Side-chain replacements in a nanobody against a Fibrobacter OmpA family protein

The site on this target, an OmpA family protein from Fibrobacter, posed a mixed chemical problem. Hydrophobic side chains from a helix and neighbouring strands lay among loops and charged groups of both signs, so a binder had to cover nonpolar surface while accommodating lysines, aspartates and exposed backbone. All structures and changes in binding described here came from computation, not measurement.

Target sequence: MRVGRDFKGGLYSVVVTDSVITLRSNAFEQGSACLNPSVKKALKQIAPILAKKMKDFPNISVQFEGHTDAASVMGISTDVSKNCAVYDDNYSLSAGRAREARKALLNTVKGDKSISRRISVVGYGPDHLKNPHNPRADENRRVEIRLVARDAF

Starting nanobody (VHH): QVQLVESGGGLVQAGGSLRLSCAASGFNGRISADHWYRQAPGKEREWVAAITSSGSYTHYADSVKGRFTISRDNAKNTVYLQMNSLKPEDTAVYYCNVKELISFLETASYWGQGTQVTVSS

Here is the predicted structure of the unmutated complex.
């Protein structure tokens, strides 16, 4: 059963369900991979819960999945200090956003390499639209944080 | 209706061995992991070892690595803790604990009643 709710960070930008945490499009500064400060705060609150989950379940991995809408990226980023990532298409932008979210979460629980090695990043670009009937909708632009079980079969 | 029953505790001299068993029933096939914890008199409960439901992943506290082995027999729904080269500091009540993955934010946790292990000098 899936239940939508805001995490204790309190913003529409972070949504928690039973199986996935979603960073919505307003979690990032416009046109960049830079996280808004309120989302960094929410990830700080999530980090210890996630770390305990991964210790309780040694076969669980975590994947940060970046997604865009179907619109083409309107330029390139070569300046990490301004855009928090280097990118020239939707795949690199979505990967950059997912990586920035992973980095923000890990800053809170650093020092345990067995946890960080089990947290991965993927950029899907526009390949997995949340709303395929409206490919430019805001809801397509997101980062999803998913629990993955490696020996569930 | 989840039930966990430990057995195999007892008195043993230092350098000896014991095998603890934890028989489990009442689980639904959710993702789970089995843990052993121990608690010595006057101390906080400490984690000892973990095994996943498949048996493919195990993990140990540093204080027991190389001496203790966790394993399972899925046909019997039983988890074992083989304790070798026992030391007086291993004296504790040993608890079987099963954790079930409920959701991203929620884990269910079930405890047995514990079994006493006493290691004499």
């Amino acid at each position: 059963m899936r239940v939508g709710r805001d995490f204790k960070g309190g913003l529409y930008s972070v949504v928690v369900t039973d199986s996935v945490i979603t960073l919505r499009s307003n979690a990032f500064e416009q046109g960049s991979a830079c996280l808004n400060p309120s989302v960094k705060k929410a990830l700080k609150q999530i980090a210890p819960i996630l770390a305990k989950k991964m210790k309780d379940f040694p076969n669980i991995s975590v994947q940060f999945e970046g997604h865009t809408d179907a619109a083409s990226v309107m330029g390139i980023s070569t300046d990490v200090s301004k855009n928090c990532a280097v990118y020239d298409d939707n795949y690199s932008l979505s990967a950059g956003r997912a990586r920035e979210a992973r980095k923000a979460l890990l800053n809170t629980v650093k020092g345990d390499k067995s946890i960080s090695r089990r947290i991965s990043v993927v950029g899907y670009g526009p390949d997995h639209l949340k709303n395929p009937h409206n490919p430019r909708a805001d809801e397509n632009r997101r980062v999803e944080i998913r629990l993955v079980a490696r020996d569930a079969f | 209706q989840v039930q966990l029953v430990e057995s195999g505790g007892g008195l043993v001299q230092a350098g000896g061995s014991l095998r603890l068993s934890c028989a489990a029933s009442g689980f639904n096939g959710r993702i789970s992991a089995d843990h052993w914890y121990r608690q010595a008199p006057g101390k906080e409960r400490e984690w000892v070892a973990a095994i996943t439901s498949s048996g493919s992943y195990t993990h140990y506290a540093d204080s027991v690595k190389g001496r203790f082995t966790i394993s399972r027999d899925n046909a019997k729904n039983t988890v074992y803790l083989q304790m070798n080269s026992l030391k007086p500091e291993d004296t504790a009540v040993y608890y079987c604990n099963v954790k079930e993955l409920i959701s991203f934010l929620e884990t269910a946790s079930y405890w047995g009643q514990g079994t006493q292990v006493t290691v004499s000098s």

Residues were numbered sequentially along each chain, without an antibody numbering scheme. In the starting design, CDR3 lay against target V16–I21, the helix around K53 and strand residues I145 and L147. CDR1 met target D56 and F57, and CDR2 met target P58, N59, R150 and D151. Each mutant was made from the current lead, the best design up to that point, and compared with it.

Mutant 1. The binder was modified through L105P, and its predicted affinity fell. The CDR3 leucine had packed against target V16 and I49, whereas proline only grazed T17 and K53. Neighbouring binder F104 took up V16 and I49 but let go of S19 and V20. Proline's short, constrained ring probably could not stand in for leucine without disturbing the loop.

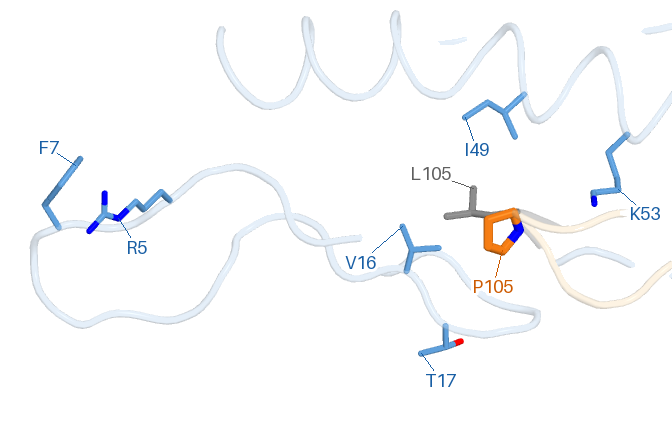
L105P near target V16, T17, I49 and K53, with the old side chain in gray, the new one in orange and target residues in blue. The close-ups each come from a single predicted structure, whose polar contacts are dashed; the description keeps to bonds found in a majority of the models.

Mutant 2. When T52S was introduced into the current lead, predicted binding improved. In CDR2, serine kept threonine's hydrogen bond to target D151 and its packing on N59, but no longer packed on P58. The contacts did not explain the gain, although removing a methyl group may have eased a tight fit. T52S was carried forward.

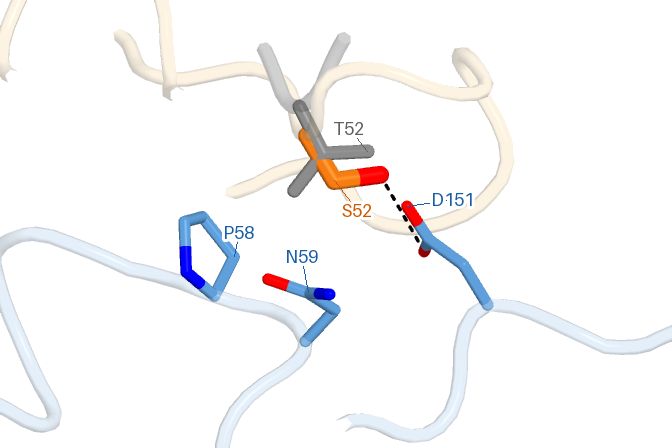
T52S beside target P58, N59 and D151.

Mutant 3. In predicted binding, the F104I mutant was improved. This CDR3 position kept its backbone hydrogen bond to target D18. Isoleucine gave up the ring's contacts with target L50 and I145 and packed along D18–I21 and against L147, while binder K99 came close to the like-charged target K52. A compact, branched side chain may have fitted this loop edge better than an aromatic ring. F104I joined the lead.

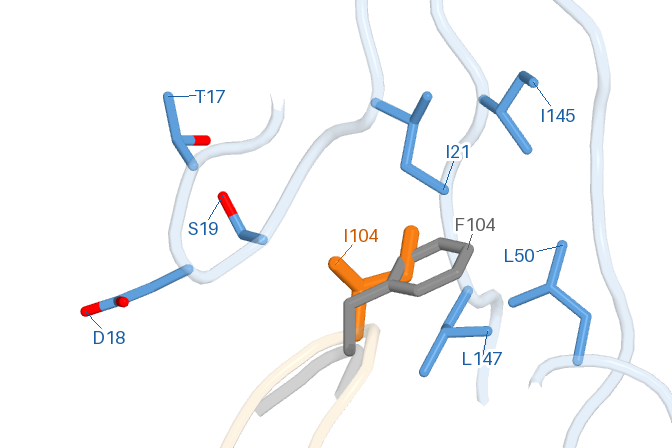
F104I with target D18, S19, I21, L50, I145 and L147.

Mutant 4. With Y57F in place, the binder was predicted to match the current lead. Both CDR2 rings packed against target P58, N59, R150 and D151, suggesting that the tyrosine hydroxyl contributed little. The lead kept tyrosine.

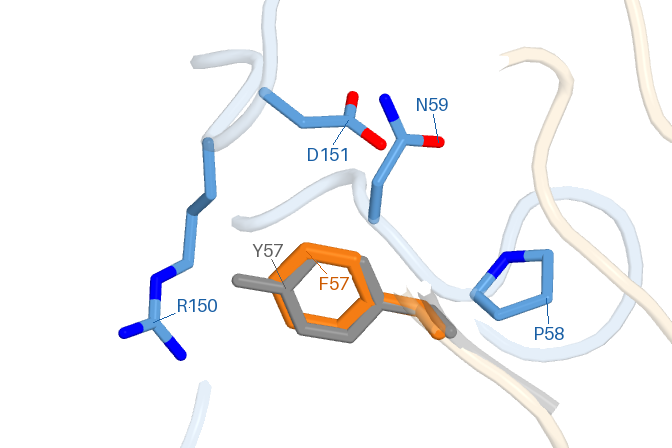
Y57F against target P58, N59, R150 and D151.

Mutant 5. For L101G+S103Y+I104L+L105I, binding was expected to fall sharply. No reliable pose emerged, so new contacts could not be assigned. In the lead, these CDR3 residues had engaged target K53, F57 and L147, the D18–I21 stretch, and V16 and I49. Removing one side chain while reshaping three others plausibly disrupted the loop's fit, but no single replacement could be blamed.

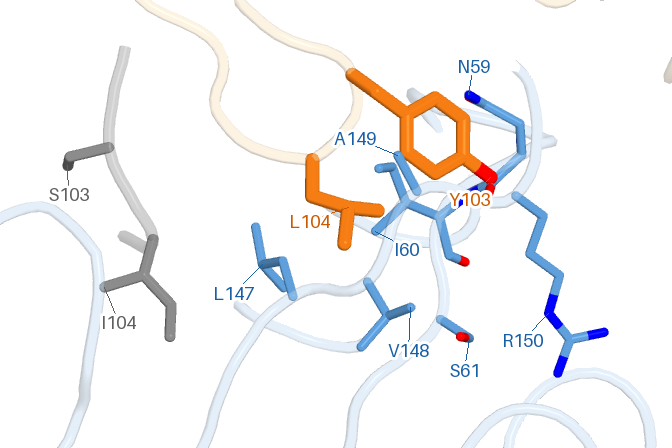
I104L and S103Y, with the mutant laid onto the earlier design's pose, near target N59, I60, S61 and L147–R150.

Mutant 6. Introduced into this binder, E106G had essentially no effect on predicted binding. The CDR3 glutamate had hydrogen-bonded to target K53 through its backbone, and glycine did the same. The acidic side chain therefore seemed dispensable, despite the nearby lysine. The lead was unchanged.

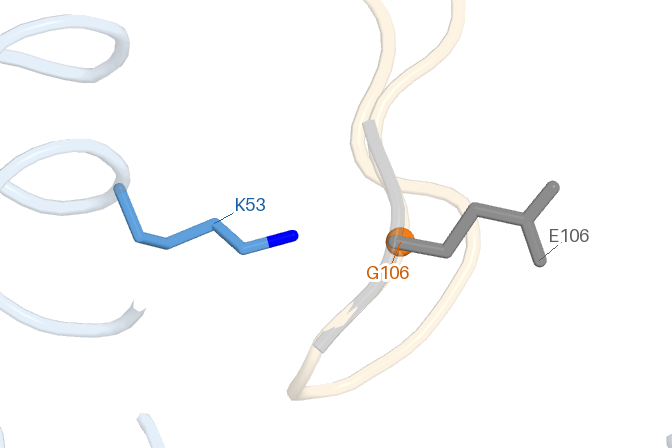
E106G next to target K53.

Mutant 7. The binder was altered through Y57I, and its predicted affinity held steady. Isoleucine still packed on target P58 and N59 but did not reach R150 or D151. The ring's additional contacts apparently mattered little, and the replacement was not kept.

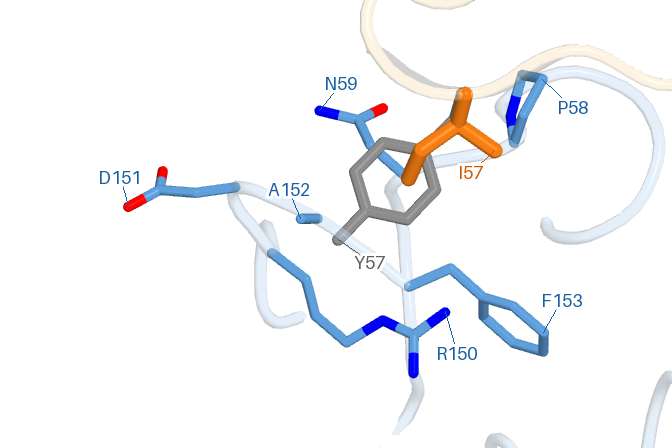
Y57I near target P58, N59, R150 and D151.

Mutant 8. When S103H was introduced into the current lead, predicted binding weakened. Like serine, histidine packed on target D18 and made a backbone hydrogen bond to K53. It added packing on target T17 and a hydrogen bond to that residue's backbone, and binder I31 settled against target F57. These added contacts did not account for the loss; the larger ring may have been awkward to accommodate in this part of CDR3.

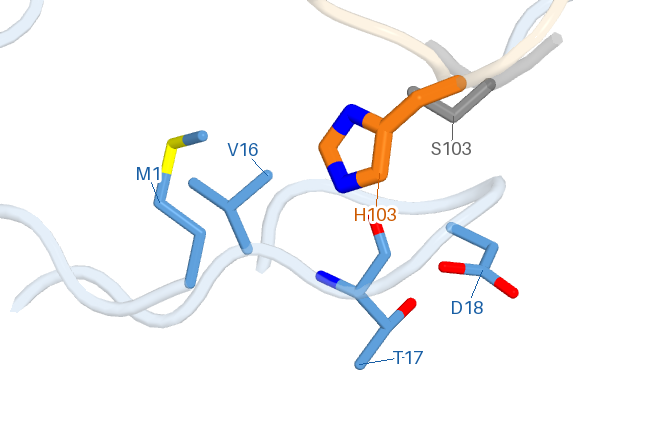
S103H beside target V16, T17 and D18.

Mutant 9. In predicted binding, the S32A+S52R+Y57F+L105D mutant was severely impaired. Binder position 32 stayed marginal. R52 replaced serine's hydrogen bond to target D151 with a salt bridge and bonded to the R150 backbone, while binder F57 retained only P58. D105 abandoned target V16 and I49 for a hydrogen bond to the M1 backbone. Placing a charge where leucine had covered hydrophobic surface was a likely cost, as was crowding by arginine, but neither was tested alone.

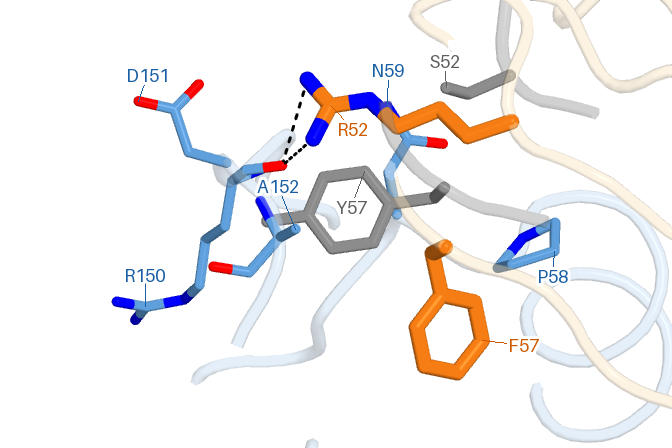
S52R and Y57F with target P58, N59, R150 and D151.

Mutant 10. With S53R in place, the binder was predicted to perform like the current lead. The CDR2 serine had scarcely reached target F153, whereas arginine packed against it. Contact with this terminal residue seemed to offer little, and the lead kept serine.

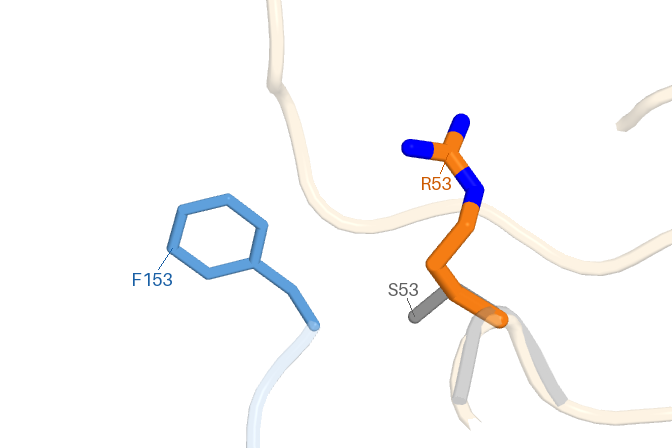
S53R near target F153.

Mutant 11. For S52G+K99R+L101M+T107D, binding was expected to fall. R99 formed a salt bridge with target D56 while remaining near K52, and M101 added I60 to leucine's contacts. However, G52 lost the hydrogen bond to target D151, and D107 lost the one to K53 while bringing its negative charge close to D56. These polar losses may have outweighed the gains, although their separate effects were unresolved.

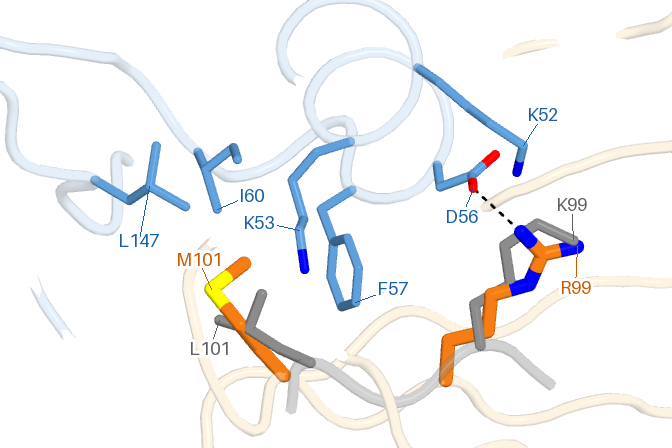
L101M and K99R with target K52, K53, D56, F57, I60 and L147.

Mutant 12. Introduced into this binder, S54G left predicted binding about the same. The CDR2 serine had packed on and hydrogen-bonded to target D151, whereas glycine only brushed D151 and F153. The bond appeared expendable, perhaps because binder S52 also served that aspartate. Glycine was not adopted.

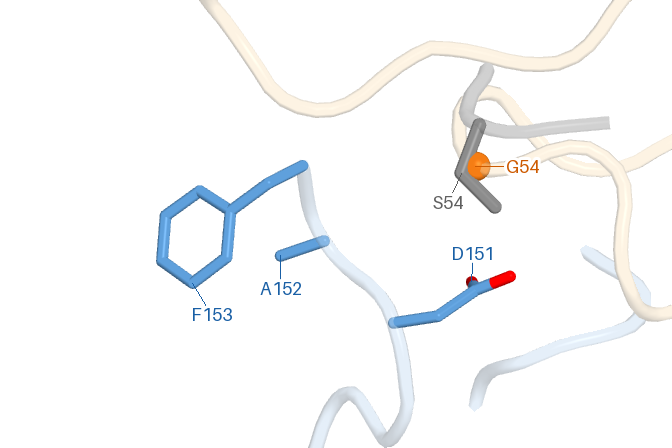
S54G beside target D151, A152 and F153.

Mutant 13. The binder was modified through S54T, and its predicted affinity remained level. Threonine preserved both the hydrogen bond and the packing with target D151, and its extra methyl group found no new partner. The lead again kept serine.

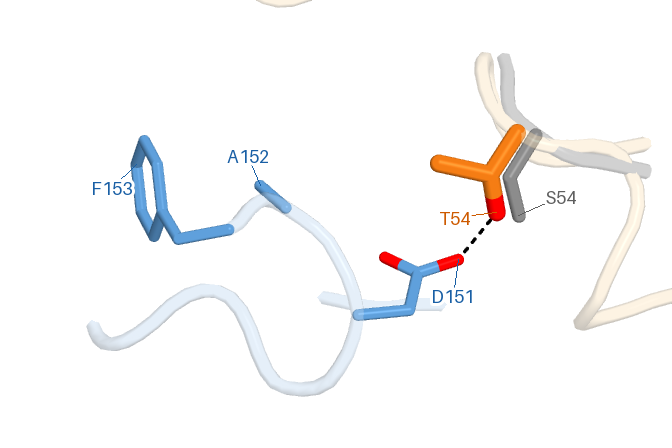
S54T beside target D151, A152 and F153.

Mutant 14. When I31D+S53R+Y57F+L101M was introduced into the current lead, predicted binding improved. In CDR1, D31 was as peripheral to target F57 as isoleucine had been. R53 made no steady contact, and binder F57 reproduced tyrosine's packing. M101 kept target K53, F57 and L147 and also reached I60, as suited a long, flexible, nonpolar side chain. S53R and Y57F had each been neutral alone, which pointed to L101M, I31D or a joint effect, but the cause was not isolated. All four were carried forward.

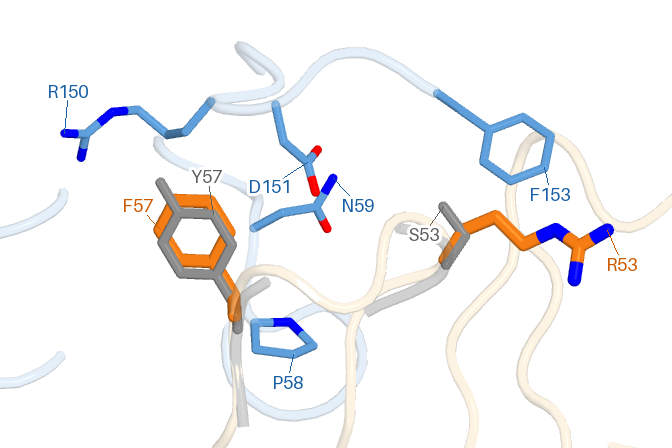
Y57F and S53R with target P58, N59, R150, D151 and F153.

Mutant 15. In predicted binding, the A33L mutant was essentially unchanged. The CDR1 alanine had packed only on target F57; leucine also reached P58, N59 and F153. Binder D31, S52 and S54 gained contacts with F153, but S52 lost N59 and S54 lost D151. The added bulk seemed to trade one set of contacts for another, and alanine was retained.

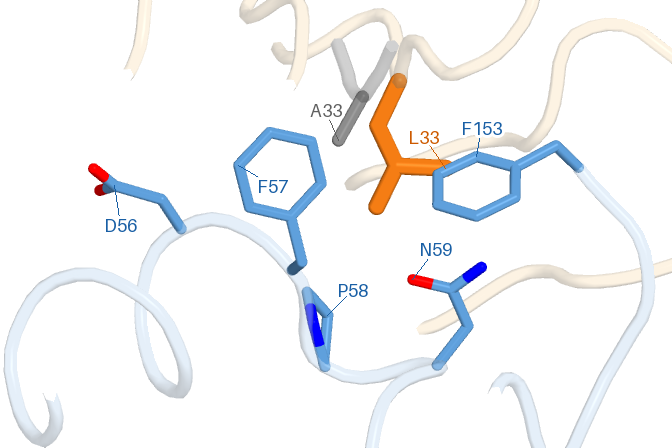
A33L with target F57, P58, N59 and F153.

Mutant 16. With F57D in place, the binder was predicted to equal the current lead. Aspartate kept the packing on target P58 and N59 and formed a salt bridge with R150, while binder S56 gained a hydrogen bond to D151. The new carboxylate also sat close to that of D151, so attraction and repulsion may have cancelled. The lead kept phenylalanine.

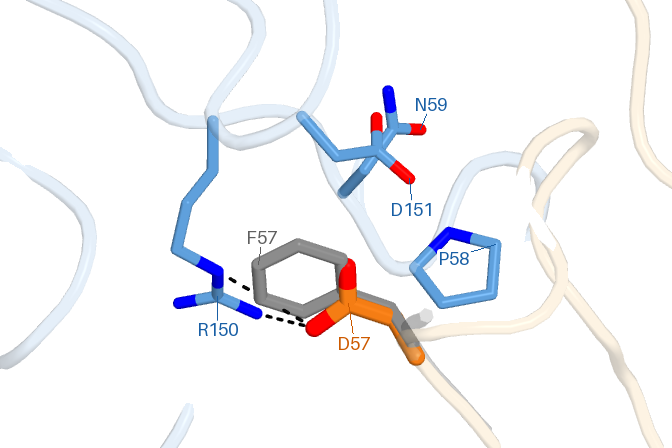
Binder F57D near target P58, N59, R150 and D151.

Mutant 17. For A33Y, binding was expected to hold. Tyrosine extended alanine's packing on target F57 to P58 and N59. Binder K99 gained a salt bridge with target D56, and L105 reached L50, but binder S52, S54 and F57 lost packing on N59, D151 and P58, respectively. As with leucine, bulk appeared to redistribute contacts without net benefit, and the replacement was not kept.

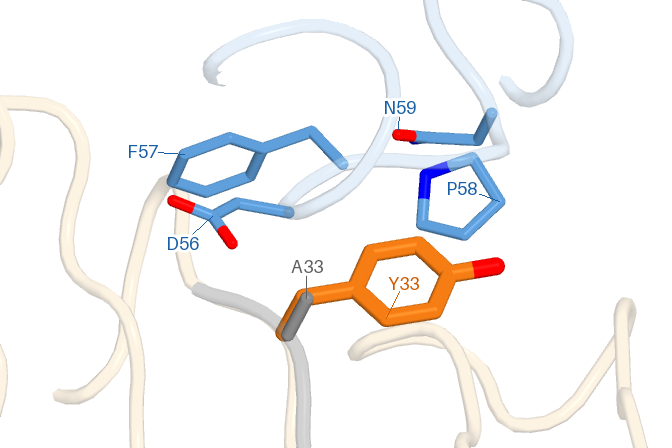
A33Y with target D56, F57, P58 and N59.

The best design overall was mutant 14, which carried I31D+T52S+S53R+Y57F+L101M+F104I. It was predicted to bind far better than the starting nanobody, with a confidently modelled interface.

Final sequence: QVQLVESGGGLVQAGGSLRLSCAASGFNGRDSADHWYRQAPGKEREWVAAISRSGSFTHYADSVKGRFTISRDNAKNTVYLQMNSLKPEDTAVYYCNVKEMISILETASYWGQGTQVTVSS

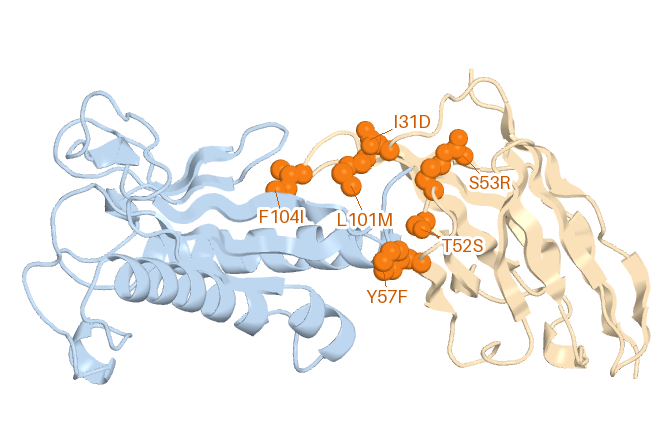
The whole final complex, with the target in pale blue, the binder in pale orange and side chains that differ from the start as orange spheres.

Overall, the predictions favored a hydrophobic CDR3 supported by hydrogen bonds. Binder position 104 did better with isoleucine than phenylalanine along target D18–I21 and L147. Leucine at 105 covered target V16 and I49, and methionine at 101 reached F57, I60 and L147, though its individual benefit was unproven. Position 103 favored serine over histidine. Target K53 was held by the backbone of binder 103 and 106 and by T107, while binder H35 bonded to the backbone of target D56. In CDR2, position 52 favored the small hydroxyl side chain of serine facing target D151.

Binder positions 33, 53, 54, 57 and 106 tolerated varied side chains, and extra contacts there brought no predicted gain on their own. The predictions argued against proline at 105 and histidine at 103. Less certainly, because these came only in combinations, they also argued against aspartate at 105 or 107, glycine or arginine at 52, and reshaping several central CDR3 residues at once.